# Side-chain swaps in a nanobody against a P-loop hydrolase

The target is a P-loop containing nucleoside triphosphate hydrolase from Asteroideae: MIGIWGMGGGGKTTLARAVYVHISTYFDCKSFIENVSEASKKFGLKELQEQVLSDVLYDENIYVKSVSDGKNLMKKILPSRKVLVVLDDVDDIEQLEALAGGPNWFTPGSKIIITTRDTHVLVAHHVKFIYNIN

The starting nanobody, numbered sequentially: QVQLQESGGGLVQAGGSLRLSCAASGTITSRNVMGWYRQAPGKERELVAGIKNDRWIVYADSVKGRFTISRDNAKNTVYLQMNSLKPEDTAVYYCAVDLVTSLPITDNASYWGQGTQVTVSS

Predicted starting complex, target first:
Amino acid sequence: MIGIWGMGGGGKTTLARAVYVHISTYFDCKSFIENVSEASKKFGLKELQEQVLSDVLYDENIYVKSVSDGKNLMKKILPSRKVLVVLDDVDDIEQLEALAGGPNWFTPGSKIIITTRDTHVLVAHHVKFIYNIN
Amino acid sequence: QVQLQESGGGLVQAGGSLRLSCAASGTITSRNVMGWYRQAPGKERELVAGIKNDRWIVYADSVKGRFTISRDNAKNTVYLQMNSLKPEDTAVYYCAVDLVTSLPITDNASYWGQGTQVTVSS
């Protein structure tokens, strides 16, 4: 996992979008969830899990019963594919636990990019590579 | 490449209504996000409404209950029905398509229209 950290207005989202576009052709599947902090409040975490799975499976009819069910389903599905997942503007460890819970969710060729204004979230989630862009 | 053509702007009295349309040409799918943004003189461009499909719709707080976004995938067209218009709704309205984000909560877009002027007189 790769963490990008910086204060608001530091271009974290712009950088993440540019990287996503540049490298996406090297992956089987891709998902970009912009503004996870706001999206989780407006839609809910299980709905974000549904969208990540929908992007990976190319299926708009994904249903997740609960956040716990979504975690189990993601752990089962994500390792079978080389995926690029971007989680932008994460502000709570629960968001990372729900959407990218650990390295065993992914095959070694997959790449997970996390942007945040709060580096404590990255440290608490044991993200190995953390970059400050300010 | 995607090209966007807005229409339906104009001058309207406060309390009136307008319907904006934006036709997209080029390669987009029902999975891509479309939206309406606006920029008033001296202000930053802001999201007015975003849509992926009937399940994934977002509105700015300032327009909730007054504006309705909709999408016709067969025509690759997005609409903005603007009711109960106020002078503070005066702006250039931009249609946008994003090929990156999976949900319509974004201040960014891959392609932008040229904009259509909406003027609400008091």

All structures and outcomes here are computed predictions, not measurements of binding.

## R55G/N108H

Binder R55, in CDR2, forms a salt bridge with target E50, while N108, in CDR3, touches target R17 and hydrogen-bonds to E34. Swapping both is predicted to be very damaging. No reliable pose emerges, perhaps because glycine cannot keep the bridge.

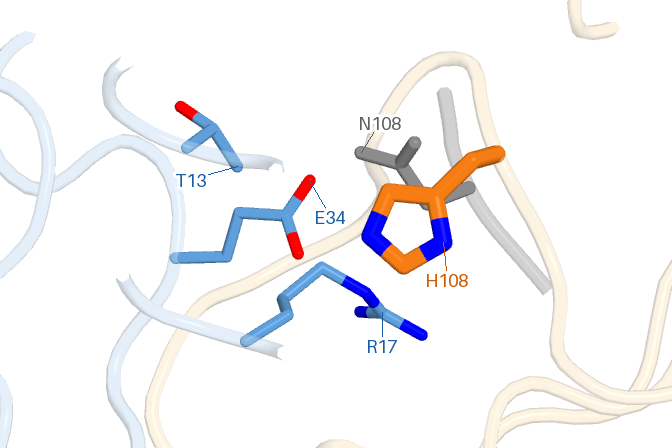
N108H overlaid on the baseline pose, with the old side chain gray, the new orange, and target T13, R17 and E34 blue. Dashes in these pictures mark polar contacts in a single prediction; only those that persist from model to model count as bonds in the text.

## W56R/S110T

In CDR2, W56 lies against target F43 and E47; in CDR3, S110 grazes target R17. The modelled interface improves, and this variant becomes the baseline. R56 bridges to target E50 and hydrogen-bonds to Q51, while T110 stays peripheral. A cation plausibly suits this acidic helix, though neither swap is tested alone.

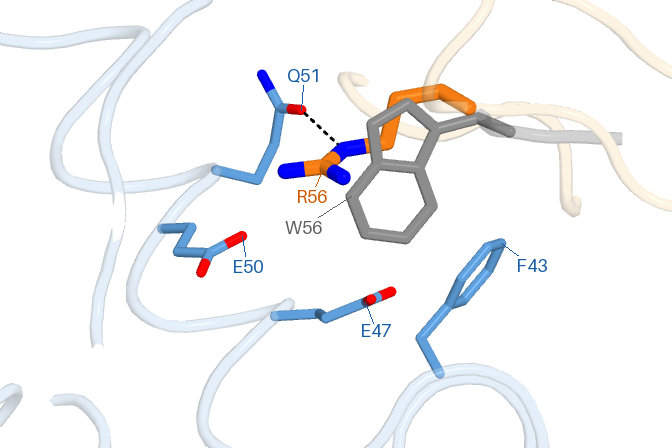
W56R beside target F43, E47, E50 and Q51.

## R55K/Y59D/N108P

Binder R55 now holds target E50 and the backbone of E60 and I62. Binder Y59 brushes target K42, and N108 meets target R17 and E34. The variant badly underperforms in silico, with no dependable pose. Lysine may not reproduce arginine's spread of hydrogen bonds, and proline can donate none.

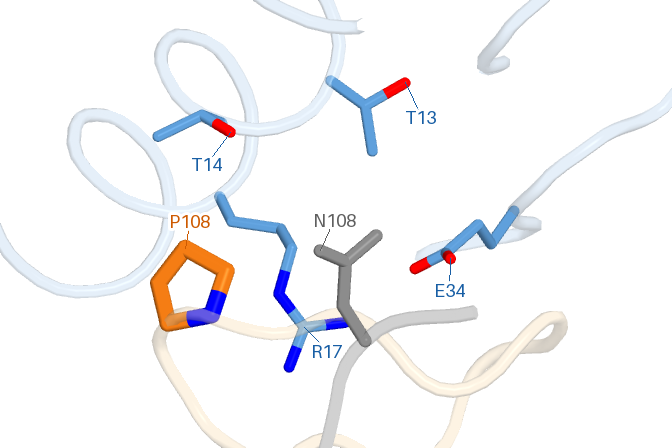
N108P overlaid on the baseline pose, near target T13, T14, R17 and E34.

## R31F/R55S

R31, in CDR1, pairs with target D55 and E60 and leans on Y58; binder R55 pairs with target E50. These swaps are expected to hurt greatly. The binder cannot be placed confidently, possibly because it loses two cations facing an acidic surface.

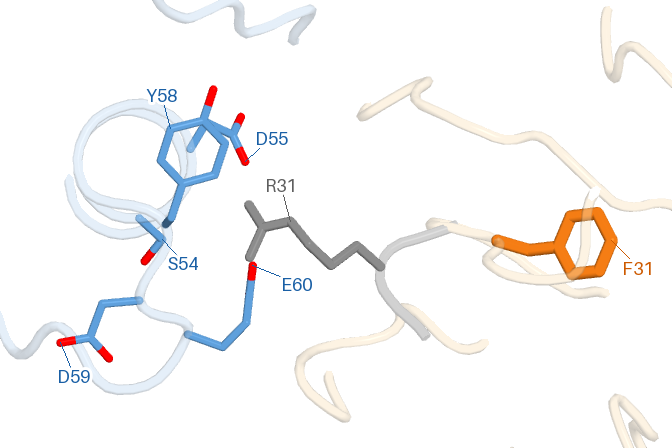
R31F overlaid on the baseline pose, near target D55, Y58 and E60.

## R31H/I105V

Binder R31 bridges to target D55 and E60, and I105, in CDR3, nestles against target E38, A39, K42 and F43. Here the modelled interface deteriorates sharply. H31 hydrogen-bonds to target E60 without salt bridges, V105 reaches only target F43, and binder S102 loses its bonds to the target F32 backbone. Lost charge and lost packing may both matter.

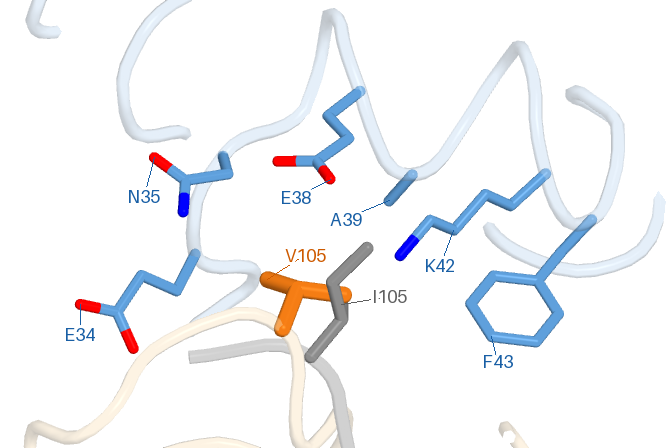
I105V among target E38, A39, K42 and F43.

## N53S/L99W/V100I

Binder N53 skims target E60, L99 has no consistent partner, and V100 rests on target R17, Y20 and F32. Together the swaps are predicted to be severely damaging. No trustworthy pose explains why, though a bulky tryptophan could distort CDR3.

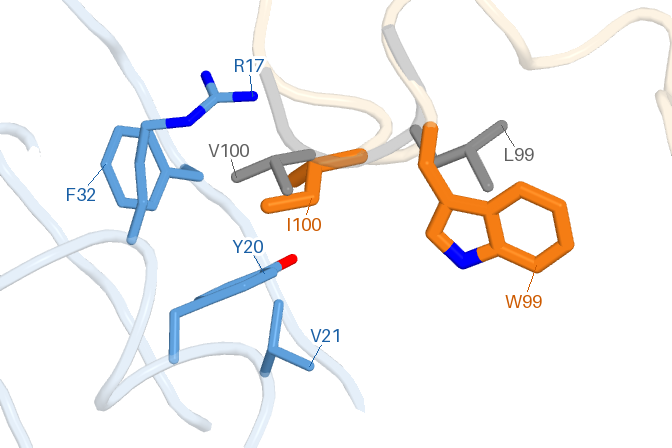
V100I and L99W overlaid on the baseline pose, near target R17, Y20, V21 and F32.

## R31I/R55L/L103T

Binder R31 and R55 engage target carboxylates, while L103, in CDR3, tucks against target I33, L48 and Q51. This variant underperforms heavily in silico, and its placement is uncertain. It probably sacrifices salt bridges and nonpolar packing at once.

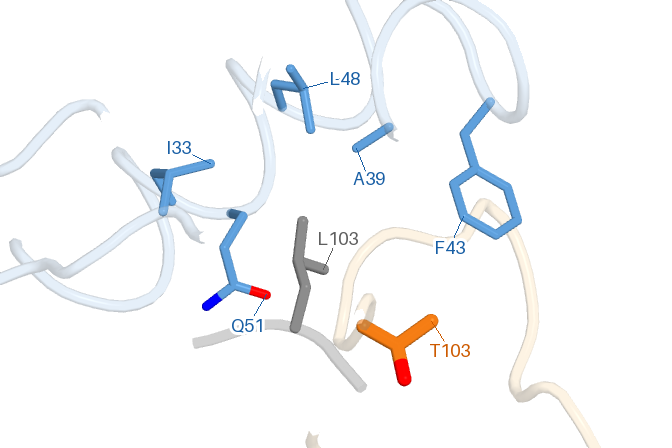
L103T beside target I33, L48 and Q51.

## V100I/I105T

Binder V100 sits on target R17, Y20 and F32, and I105 on target E38, A39, K42 and F43. The pair is predicted to be advantageous and joins the baseline. I100 extends to target V21, while T105 keeps target A39 and F43 and hydrogen-bonds to the E34 backbone.

Isoleucine seems to fill its patch better, and threonine offers a hydroxyl that the earlier valine at 105 lacked. The previous setback with V100I thus probably came from its companion swaps.

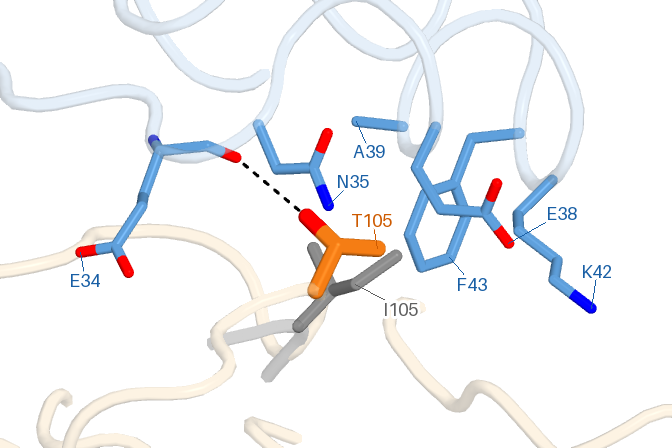
I105T beside target E34, A39 and F43.

## L103M/D107Y

Binder L103 contacts target I33, L48 and Q51, whereas D107 hardly reaches target E34. The swaps are predicted to be tolerated, with no clear gain, so the baseline stays. M103 adds target F43 and Y107 hydrogen-bonds to target E38, but binder R55 lets go of target I62 and Y63. Gains and losses may cancel.

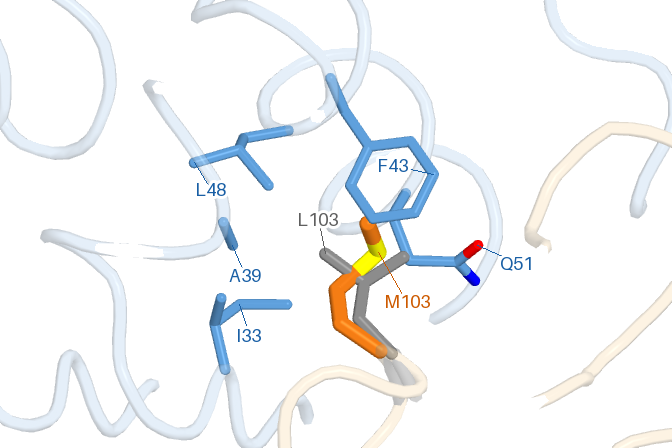
L103M among target I33, F43, L48 and Q51.

## D98F/L103F

In CDR3, D98 forms a salt bridge with target R17, close to E34, and L103 lies against target I33, L48 and Q51. Two phenylalanines are expected to hurt badly. No convincing pose results; the lost bridge or the added bulk could be responsible.

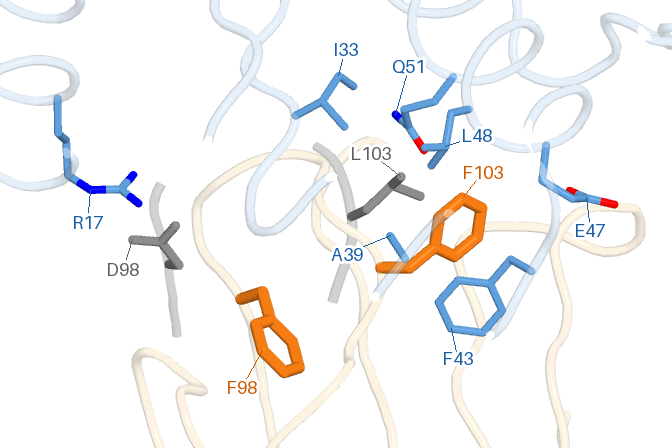
L103F and D98F with target R17, I33, F43, L48 and Q51.

## I57M/S102I

Binder I57 just brushes target F43. Binder S102 pairs backbone to backbone with target F32, touches Q51 and hydrogen-bonds to D55. In silico the variant underperforms by a wide margin, leaving its pose unresolved. Isoleucine lacks the hydroxyl and may crowd the strand pairing.

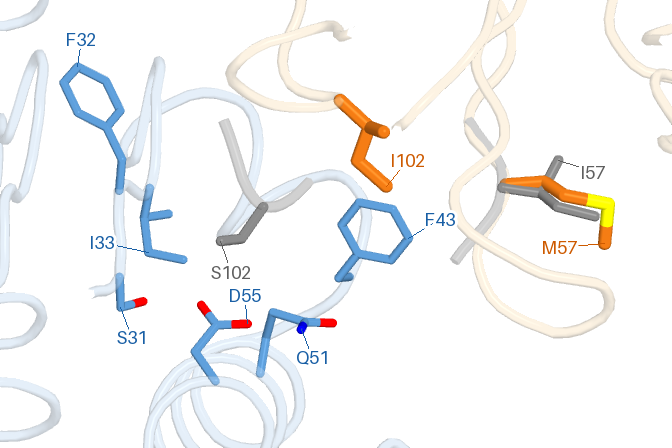
S102I and I57M overlaid on the baseline pose, near target F32, F43, Q51 and D55.

## R56K/V58Q/S102D

Binder R56 engages target E50 and Q51, V58 touches target K42, and S102 bonds to target F32 and D55. The combination is predicted to be highly damaging. Its contacts cannot be assigned reliably, but an aspartate beside target D55 would likely be repelled.

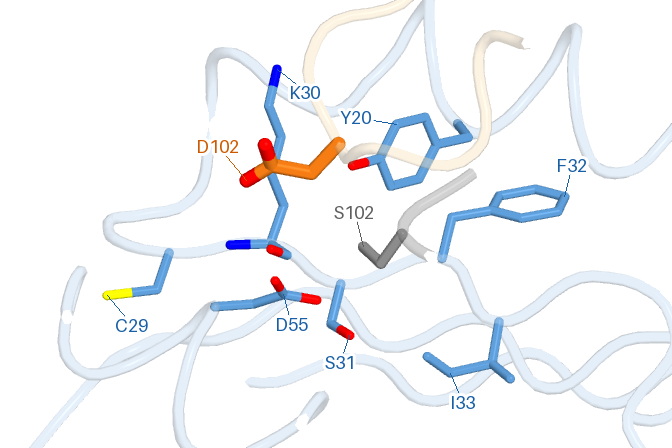
S102D overlaid on the baseline pose, near target S31, F32 and D55.

## T101N/L103F/N108S

Binder T101 hydrogen-bonds to the backbone of target F32 and E34, L103 meets target I33, L48 and Q51, and N108 meets target R17 and E34. The modelled interface deteriorates greatly. N101 loses the bond to target F32, S108 still bonds to target E34, and F103 adds target A39, F43 and E47. Binder K52 and R55 lose their bridges to target D55 and E50, respectively, so the larger ring may gain packing by displacing polar anchors.

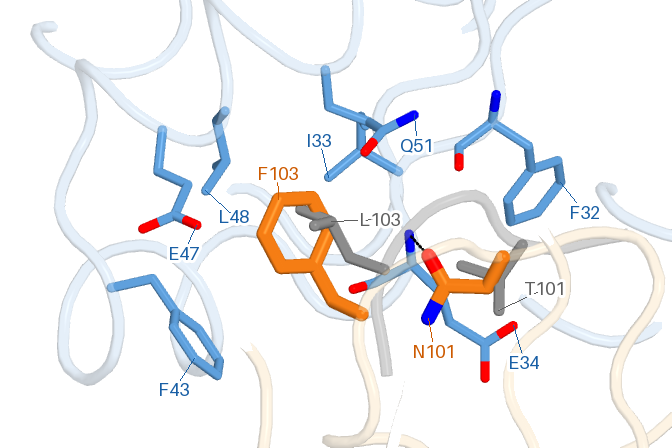
L103F and T101N with target F32, I33, E34, F43 and L48.

## V58N/T106G/D107Y

Binder V58 rests on target K42, T106 hydrogen-bonds to target E34, and D107 grazes that same glutamate. This variant outperforms the baseline in silico and replaces it. N58 stays on target K42, and G106 almost leaves target E34. However, the backbones of binder Y107 and N108 now bond to that glutamate, and the T105 backbone to target N35. Glycine's flexibility may let the loop settle, though its contribution is not isolated.

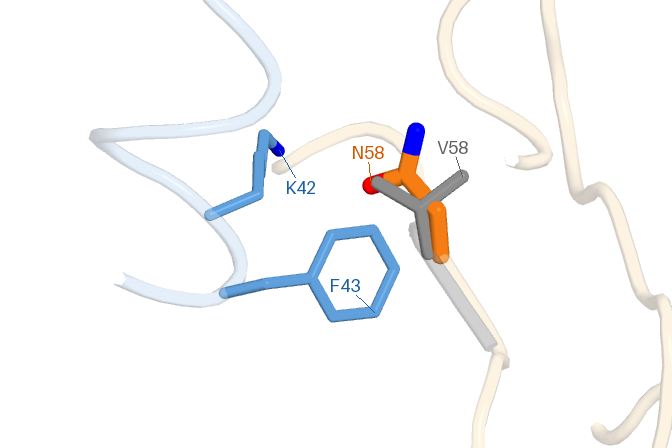
V58N beside target K42 and F43.

## N58T/I100P

Binder N58 touches target K42, and I100 covers target R17, Y20, V21 and F32. The swaps are expected to hurt severely, and no pose is credible. Proline probably reduces packing and constrains the backbone leading into the strand pairing.

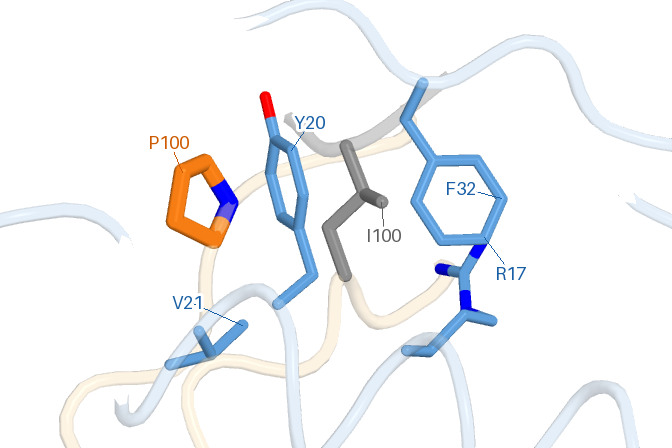
I100P overlaid on the baseline pose, near target R17, Y20, V21 and F32.

## I100F/T105H/N108R

Binder I100 occupies the patch around target Y20 and F32, while T105 and N108 both hydrogen-bond to target E34. The modelled interface deteriorates steeply. F100 loses target F32, H105 loses the bond to target N35, and binder L103 slips off target I33. R108 gains a bridge to target E34 but sits near positively charged R17. Bulk and repulsion may outweigh that gain.

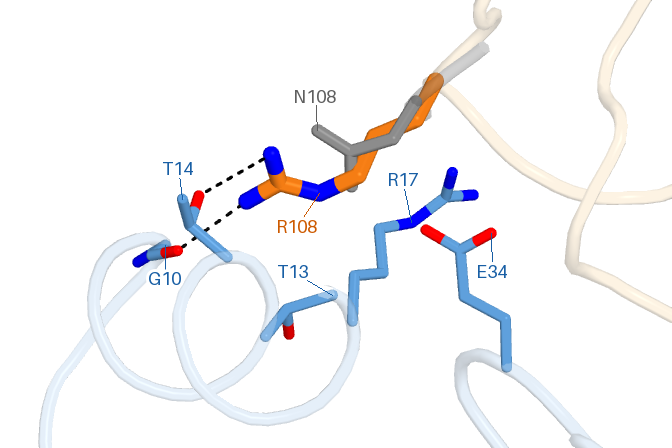
N108R among target T13, T14, R17 and E34.

## I100D/A109G

Binder I100 lies on target R17, Y20, V21 and F32, and A109 scarcely meets target R17. This pair is predicted to be strongly damaging, with no secure pose. Burying a carboxylate on a largely nonpolar patch is probably costly, even beside an arginine.

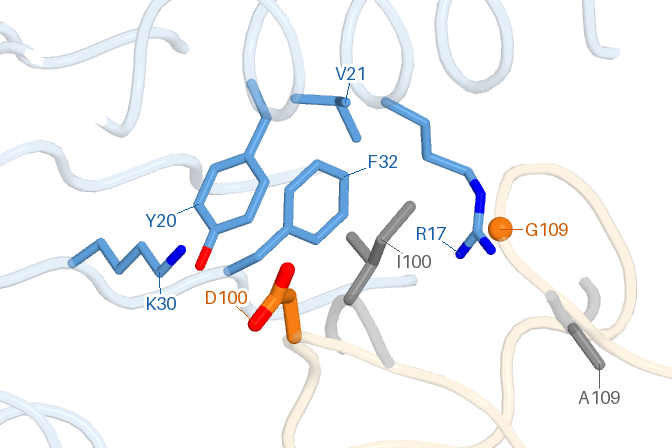
I100D and A109G overlaid on the baseline pose, near target R17, Y20, V21 and F32.

## W56R/V58N/V100I/I105T/T106G/D107Y/S110T

The best design carries these swaps and far outperforms the start in silico, with a confidently modelled interface: QVQLQESGGGLVQAGGSLRLSCAASGTITSRNVMGWYRQAPGKERELVAGIKNDRRINYADSVKGRFTISRDNAKNTVYLQMNSLKPEDTAVYYCAVDLITSLPTGYNATYWGQGTQVTVSS

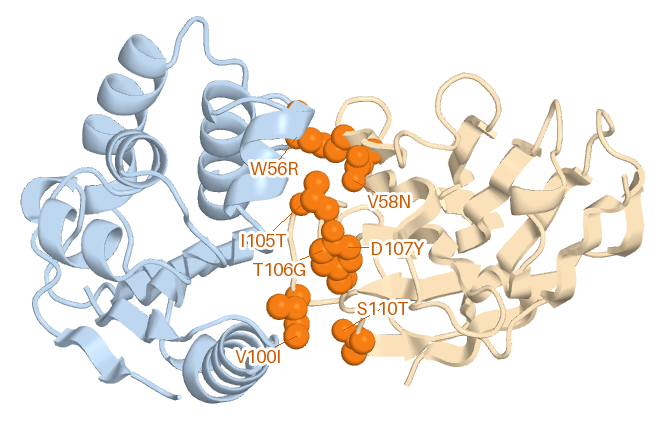
The final complex, with the target pale blue, the binder pale orange and side chains that differ from the start as orange spheres.

The predictions favor cations at binder positions 31, 52, 55 and 56, facing target E50, D55 and E60, and an aspartate at 98 opposite target R17. In CDR3 they favor moderate nonpolar side chains: isoleucine at 100 against target Y20, V21 and F32, and leucine or methionine at 103 against target I33 and L48. Small polar residues, binder T101, S102, T105 and N108, carry the hydrogen bonds along target F32 to N35, possibly helped by glycine at 106.

They disfavor removing the binder's arginines at 31 and 55, aromatic bulk at 100 or 103, proline at 100 or 108, and acids at 100 or 102. Because every variant combines swaps, each preference for a single position remains an inference.